# Side-chain swaps in a nanobody against clostridial HPr

The target is the phosphocarrier protein HPr from Clostridia.

Target sequence: MVTKEATVKSSTGLHARPATLLVKKASSFKSDVSLEYNGKKANIKSLIGVLSLGVTSNAVVKVTASGDDETLAAEEVAKLIESITE

Starting nanobody, numbered sequentially along the chain: QVQLQESGGGLVQAGGSLRLSCAASEHLSSFNILGWFRQAPGKEREFVAAIRYIGGSTYYADSVKGRFTISRDNAKRTQYLQMSSLKPEDTAVYYCAALRRRRTGGGYEEIIYWGQGTQVTVSS

Backbone model:
């Protein structure tokens, strides 16, 4: 199990388009991948789950991955979160 | 037992409007987020719109943004999808959804409830 923190750089937070990109990236890994914000946790492979968190711009979130590719999954998802500016 | 019932689907001409309704068997406050998905024949189910219960933030797929509006009426335990400027590519079975998230002891539970779907057909 690997956990990484990420800061949301998107000016609109994790709304529908950023959330869709995250779901697609997380789905490319075999590991289970979750996102935590304000004590609430969602499966990143679930779009409605990610949107339910209400992640805002400049929020700090935790990415947790568990599985065969957990280190790569956590790193790549956290990196994507910080790279989305839109 | 959570039950979701869609209504309001049907046949409409391009450029027309429809309002879909989804009645829930319990208060909407028991859900963290409500939403709509759709599935066209031979395609995967895709996201359409969602509304968070707390705060009322709304989210839309790019393909429907500006044309569709999600809303809710807590007294009627019903969420709505107002669809305007409809296009033939909006033709699909529309499913309402509700997500409940619960924190348990040292654990966490996420449950998604789905309706049975309502057909929307947009003719050219």
């Amino acid at each position: 199990m690997v956990t990484k923190e990420a800061t949301v750089k998107s000016s609109t937070g994790l709304h529908a388009r950023p959330a869709t990109l995250l779901v697609k990236k997380a789905s490319s890994f075999k590991s289970d991948v979750s996102l935590e914000y304000n004590g609430k946790k969602a499966n990143i492979k679930s779009l409605i789950g990610v949107l339910s968190l209400g992640v805002t711009s400049n929020a700090v979130v935790k990415v947790t991955a568990s599985g065969d590719d957990e280190t790569l999954a956590a790193e790549e998802v956290a990196k994507l979160i910080e790279s989305i500016t839109e | 037992q959570v039950q979701l019932q869609e209504s309001g689907g049907g046949l409409v001409q391009a450029g027309g409007s429809l309002r879909l309704s989804c009645a829930a068997s319990e208060h909407l406050s028991s859900f963290n987020i409500l939403g709509w998905f759709r599935q066209a024949p031979g395609k995967e189910r895709e996201f359409v719109a969602a509304i968070r219960y707390i705060g009322g933030s709304t989210y839309y797929a790019d393909s429907v943004k500006g044309r569709f509006t999600i809303s809710r009426d807590n007294a009627k335990r019903t969420q709505y999808l107002q669809m305007s400027s409809l296009k033939p590519e909006d033709t699909a079975v529309y499913y309402c959804a509700a997500l409940r998230r619960r924190r348990t002891g040292g654990g966490y539970e996420e449950i998604i409830y789905w309706g049975q779907g309502t057909q929307v057909t947009v003719s050219s």

All structures and binding changes described here are computational predictions, not experimental observations.

## Step 1: L99->K

The binder's L99, in CDR3, packs against I48 in a target helix. With lysine there, the design scores far below the starting nanobody, which remains the running best. The model cannot place the variant reliably, possibly because a charge is costly beside the nonpolar I48.

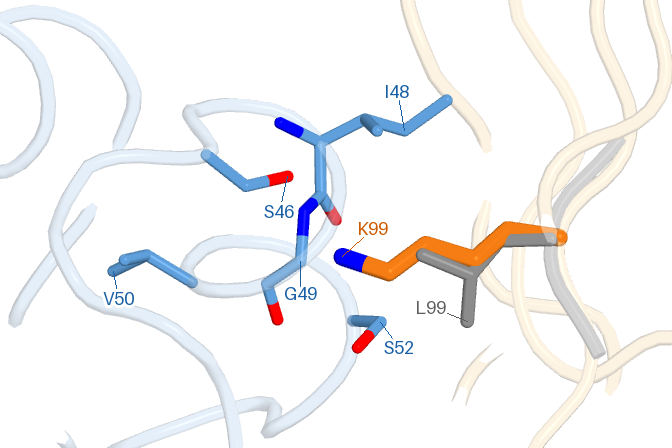
L99->K laid onto the earlier pose near target I48, G49 and S52, with the old side chain gray, the new one orange and target residues blue. In every panel, a dashed line is a polar contact in that particular model; a bond that most other predictions lack is treated as absent in the text.

## Step 2: L99->Y

Tyrosine now replaces the same leucine against target I48. This design is far more likely to bind, by the model, and becomes the running best. Y99 keeps the I48 contact and extends onto target G49 and S52, although binder R101 loses its hydrogen bond to the G49 backbone. Glycine leaves the helix surface open, and a flat ring probably covers it better than leucine can.

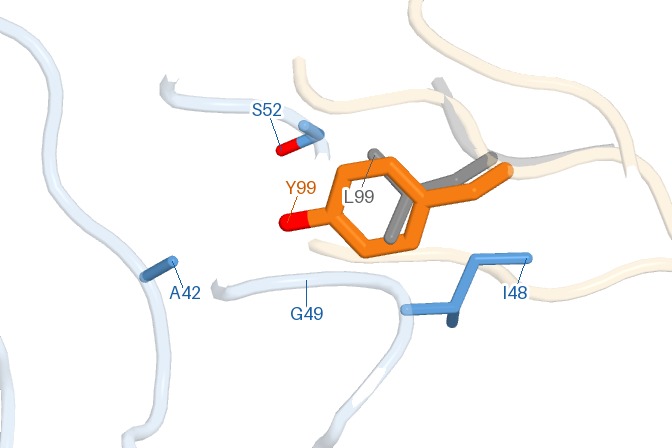
L99->Y beside target A42, I48, G49 and S52.

## Step 3: N32->D, L34->T, G107->L

In the binder's CDR1, N32 grazes target S52. Neither L34 nor G107, in CDR3, makes lasting contact. The variant scores above the running best, and all three swaps carry forward. D32 lightly touches target K40 and S52, while T34 and L107 stay off the target. Attraction between D32 and K40 may help, but no swap can be credited individually.

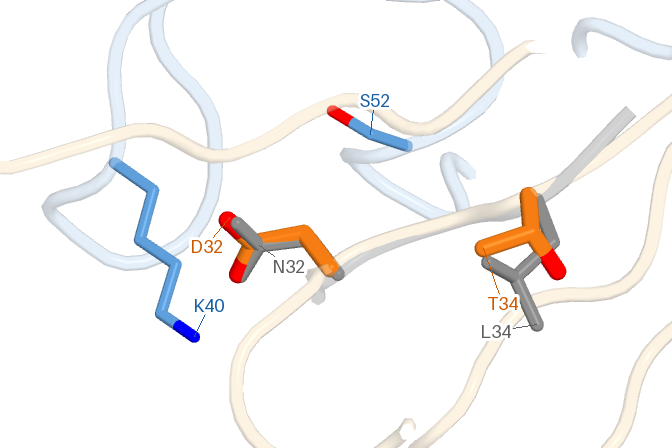
N32->D and L34->T with target K40 and S52.

## Step 4: D32->S, I112->V

Binder D32 sits at the edge of target K40 and S52, and I112, in CDR3, rests on target I48. Together these swaps score below the running best and are dropped. S32 only brushes S52, and V112 hardly reaches I48. The lost negative charge or the reduced packing could be responsible.

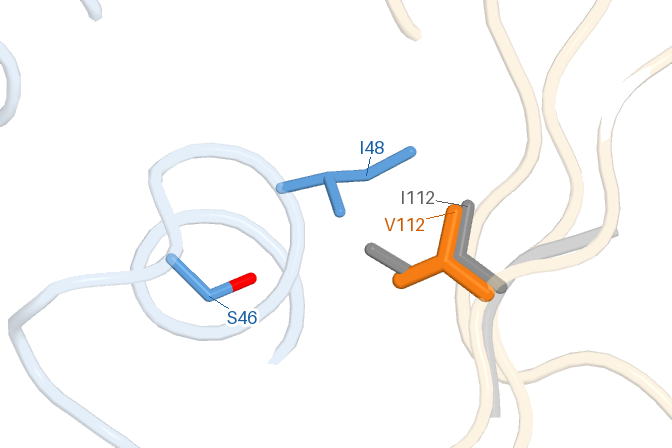
I112->V beside target S46 and I48.

## Step 5: Y99->Q, Y108->Q

Binder Y99 covers target I48, G49 and S52. Y108, also in CDR3, packs on K41 in a target strand and hydrogen-bonds to its backbone. With both replaced, the design is far less likely to bind, by the model, and is discarded. No dependable pose emerges. Flexible, polar glutamines probably cannot supply the broad packing surfaces of the rings.

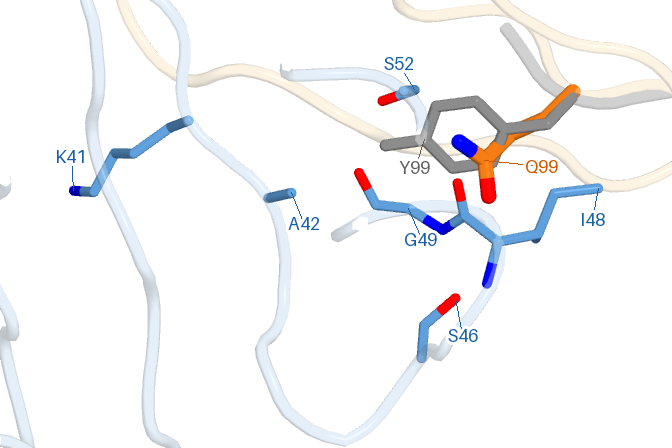
Y99->Q laid onto the earlier pose near target I48, G49 and S52.

## Step 6: R52->K, Y59->S, R101->K

In the binder's CDR2, R52 packs on target S52 and G54 and hydrogen-bonds to the S52 backbone, while Y59 lies against target H15 and L51. R101, in CDR3, packs on target K41 and hydrogen-bonds to its backbone and to S52, close to the like-charged K40.

The variant scores far below the running best and is set aside, with its placement uncertain. Lysine keeps arginine's charge but lacks its flat, multidentate hydrogen-bonding group, and serine removes a ring. Any of these losses could matter.

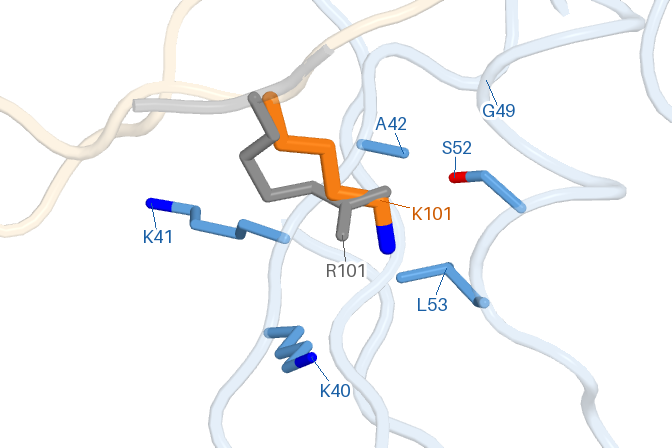
R101->K laid onto the earlier pose near target K40, K41 and S52.

## Step 7: Y59->W

This swap enlarges the binder ring that lies against target H15 and L51. The result scores far below the running best and is not kept. W59 retains both contacts and adds target A16, so the contacts do not explain the drop. The bulkier ring or the missing hydroxyl may fit this site poorly.

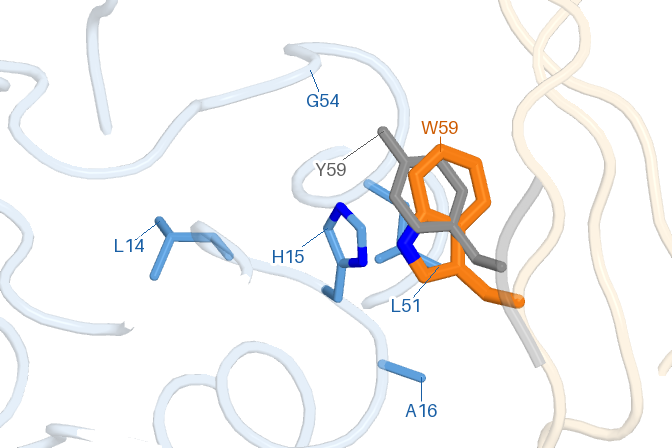
Y59->W beside target H15, A16 and L51.

## Step 8: Y99->K, R101->S

Binder Y99 spans target I48, G49 and S52, and R101 bridges target K41 and S52. By the model, the double swap is far less likely to bind, so the running best stands.

K99 packs on and hydrogen-bonds to S52 but leaves I48 and G49, while S101 only grazes K41. Binder E110 gains a hydrogen bond to target S46 but stops packing on A42 and N43, and binder F47 loses target A16. The new polar contacts apparently cannot offset these losses.

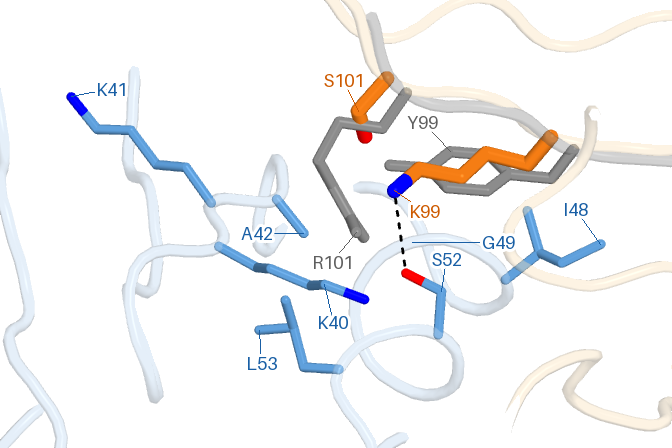
Y99->K and R101->S near target K41, I48, G49 and S52.

## Step 9: R101->L

Binder R101 hydrogen-bonds to target S52 and the K41 backbone, despite the positive K40 nearby. Leucine alone at this position scores far below the running best and is dropped. L101 makes only glancing contact with K40 and K41, and both hydrogen bonds disappear. Arginine's reach and bonding appear to outweigh any repulsion from K40.

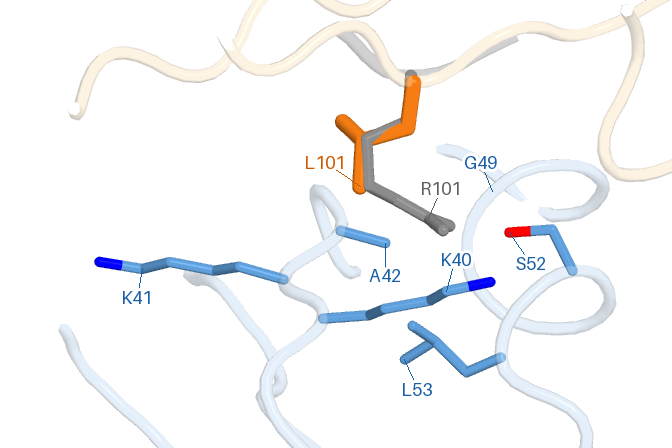
R101->L beside target K40, K41 and S52.

## Step 10: A97->L, Y108->L, E110->K

In the binder's CDR3, A97 brushes target I48 and Y108 holds target K41. E110 packs on target A42 and N43 and hydrogen-bonds to the N43 backbone. This combination is far less likely to bind, by the model, and is abandoned. Its pose is unresolved. Crowding at position 97, loss of the ring and a charge reversal near the target's lysines are all plausible causes.

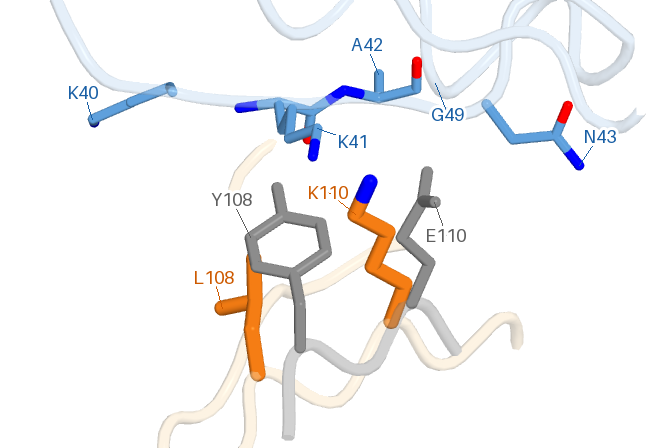
E110->K and Y108->L laid onto the earlier pose near target K41, A42 and N43.

## Step 11: Y53->W

Binder Y53, in CDR2, has no persistent target contact. Tryptophan scores about level with the running best and is not adopted. W53 also stays clear of the target, which fits the neutral result, although binder Y59 gains a hydrogen bond to the backbone of target L51.

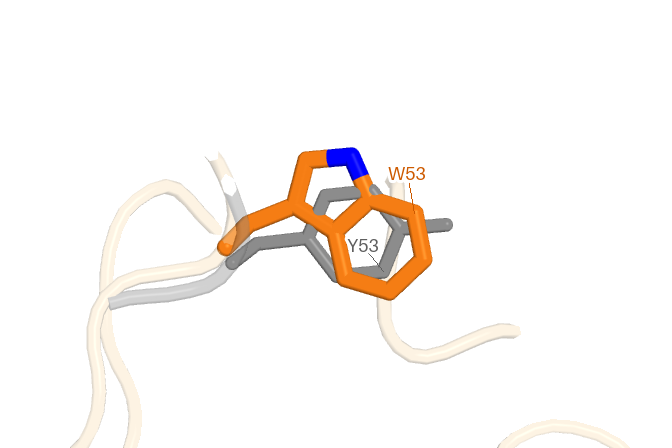
Y53->W, with no target residue close enough to draw.

## Step 12: I33->T, Y59->F, Y108->S

Binder I33, in CDR1, packs on target I48, L51 and S52. Y59 meets target H15 and L51, and Y108 engages target K41. The variant scores below the running best, which is retained.

T33 loses L51 and S108 leaves the target, while F59 keeps tyrosine's contacts. Binder F47 also loses target A16, and binder R52 comes near the like-charged target K40. Reduced packing is a likely cause, though the swaps cannot be separated.

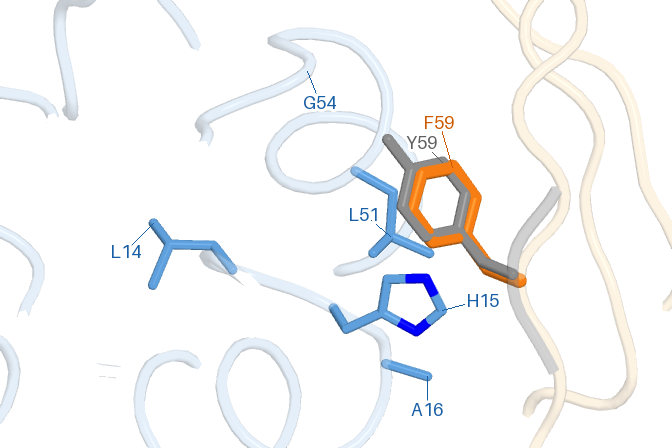
Y59->F beside target H15 and L51.

## Step 13: I54->S

Binder I54, in CDR2, makes no lasting contact with the target. The serine variant is about as likely to bind, by the model, and the running best is unchanged. S54 stays away too, suggesting that this position contributes little to the interface.

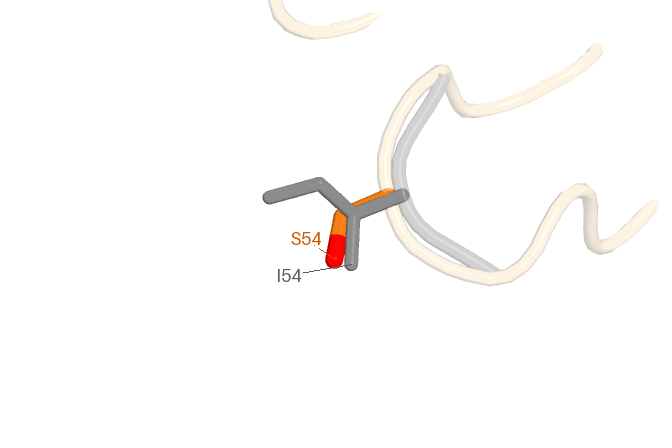
I54->S, with no target residue close enough to draw.

## Step 14: Y53->W, I112->T

Binder Y53 lies off the interface, whereas I112 packs on target I48. The pair scores above the running best and takes its place. W53 makes no stable contact and T112 only skims I48, so the contacts do not account for the gain. Y53->W alone was neutral in step 11, which points to T112, by itself or together with W53.

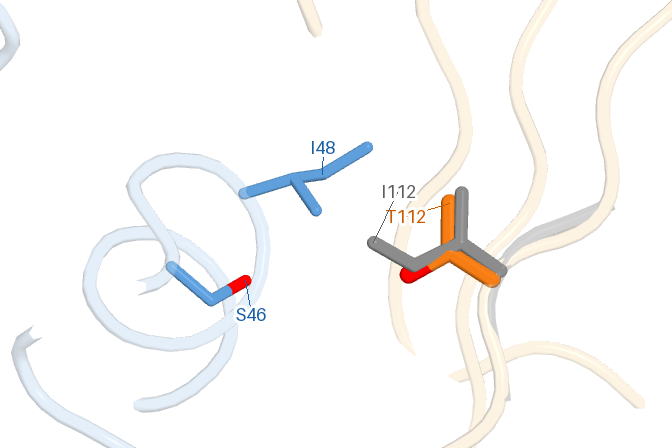
I112->T beside target S46 and I48.

## Step 15: Y99->L

This swap restores the original leucine where binder Y99 covers target I48, G49 and S52. The design scores far below the running best, so tyrosine stays. L99 reaches only I48. Binder R101 regains its bond to the target's G49 backbone but moves off K40, and binder E110 stops packing on target A42. The result mirrors step 2 and supports the value of the ring's wider coverage.

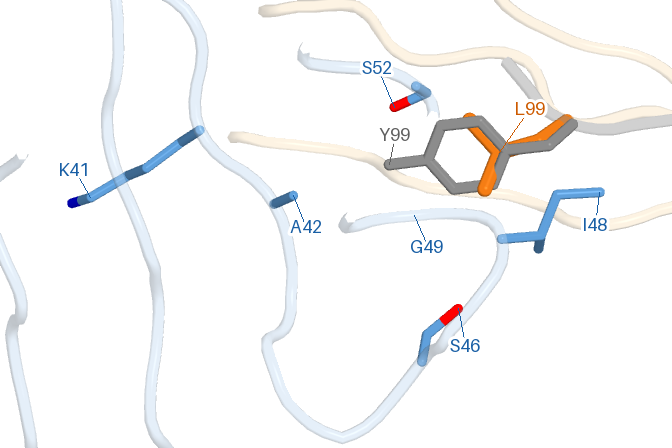
Y99->L beside target I48, G49 and S52.

## Step 16: I54->V, Y59->L

In the running best, binder I54 just touches target K40, and Y59 packs on target H15 and L51. With both swaps the design is less likely to bind, by the model, and is not kept. V54 loses touch with the target, and L59 merely brushes L51. Binder R52 shifts its backbone hydrogen bond from target S52 to L51. Since position 54 tolerated serine earlier, the lost ring at 59 is the likelier cause.

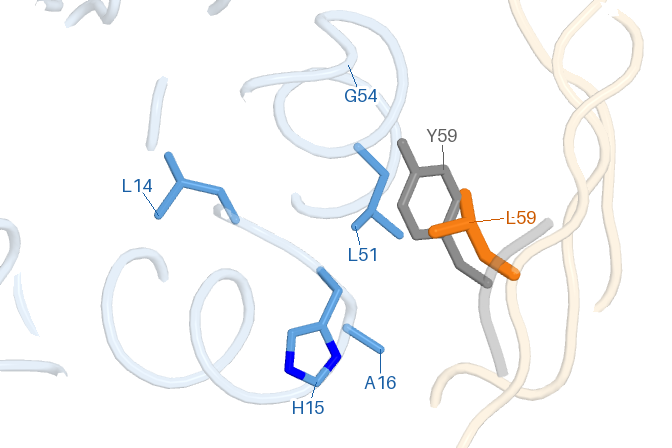
Y59->L beside target H15 and L51.

## Step 17: W53->R, Y99->L, R101->F

Binder W53 is off the interface, Y99 covers target I48, G49 and S52, and R101 now packs on target K40 and hydrogen-bonds to S52. The triple swap scores far below the running best and is dropped.

R53 stays clear, and L99 touches only I48. F101 packs on target K40, A42, S52 and L53 but lacks the hydrogen bond. Binder L107 gains target E36, G39 and K41, while binder Y108 loses K41 and F47 loses A16. Y99->L was already costly alone, so the effect of F101 remains uncertain.

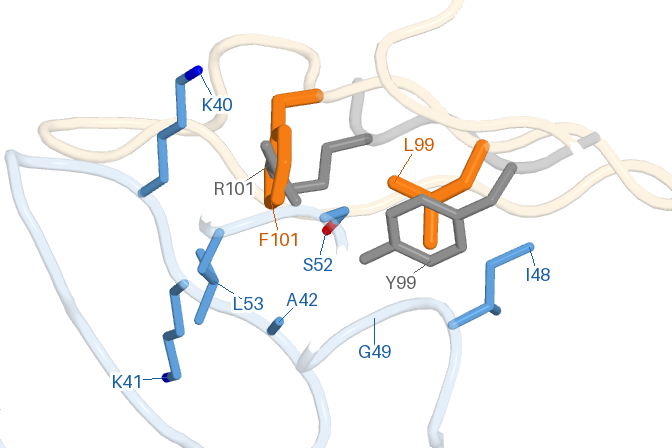
R101->F and Y99->L near target K40, I48, S52 and L53.

## The final design

The overall best is the step 14 design, carrying N32->D, L34->T, Y53->W, L99->Y, G107->L and I112->T. It scores far above the start, and the model is confident in its interface.

Final sequence: QVQLQESGGGLVQAGGSLRLSCAASEHLSSFDITGWFRQAPGKEREFVAAIRWIGGSTYYADSVKGRFTISRDNAKRTQYLQMSSLKPEDTAVYYCAAYRRRRTGGLYEEITYWGQGTQVTVSS

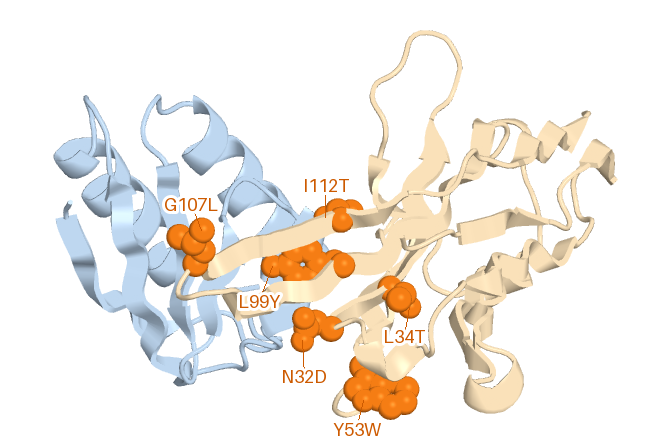
The final complex, with the target pale blue, the binder pale orange and side chains that differ from the start as orange spheres.

## What this target wants from a binder

The predictions favor nonpolar cover for the target's helical patch around I48 and L51. Binder I33 packs on both, framework F37 on I48, and framework F47 on A16, L47 and L51. The clearest gain comes from tyrosine at binder position 99, lying across target I48, G49 and S52. Tyrosine is also favored at position 59, against target H15 and L51.

Around this core, the favored design uses long, hydrogen-bonding side chains. Binder R52 and R101 both bond to target S52, and binder Y108 and E110 bond to the target backbone at K41 and N43. Framework D62 forms a salt bridge with target R17. Of these positions, only 101 is tested alone. D32 and T112 accompany gains for less certain reasons, while positions 53 and 54 appear tolerant.

The predictions argue against leucine or lysine at 99, tryptophan at 59 and leucine at 101. Combinations that remove the ring at 108 or replace R101 also score lower, even when they create new contacts elsewhere.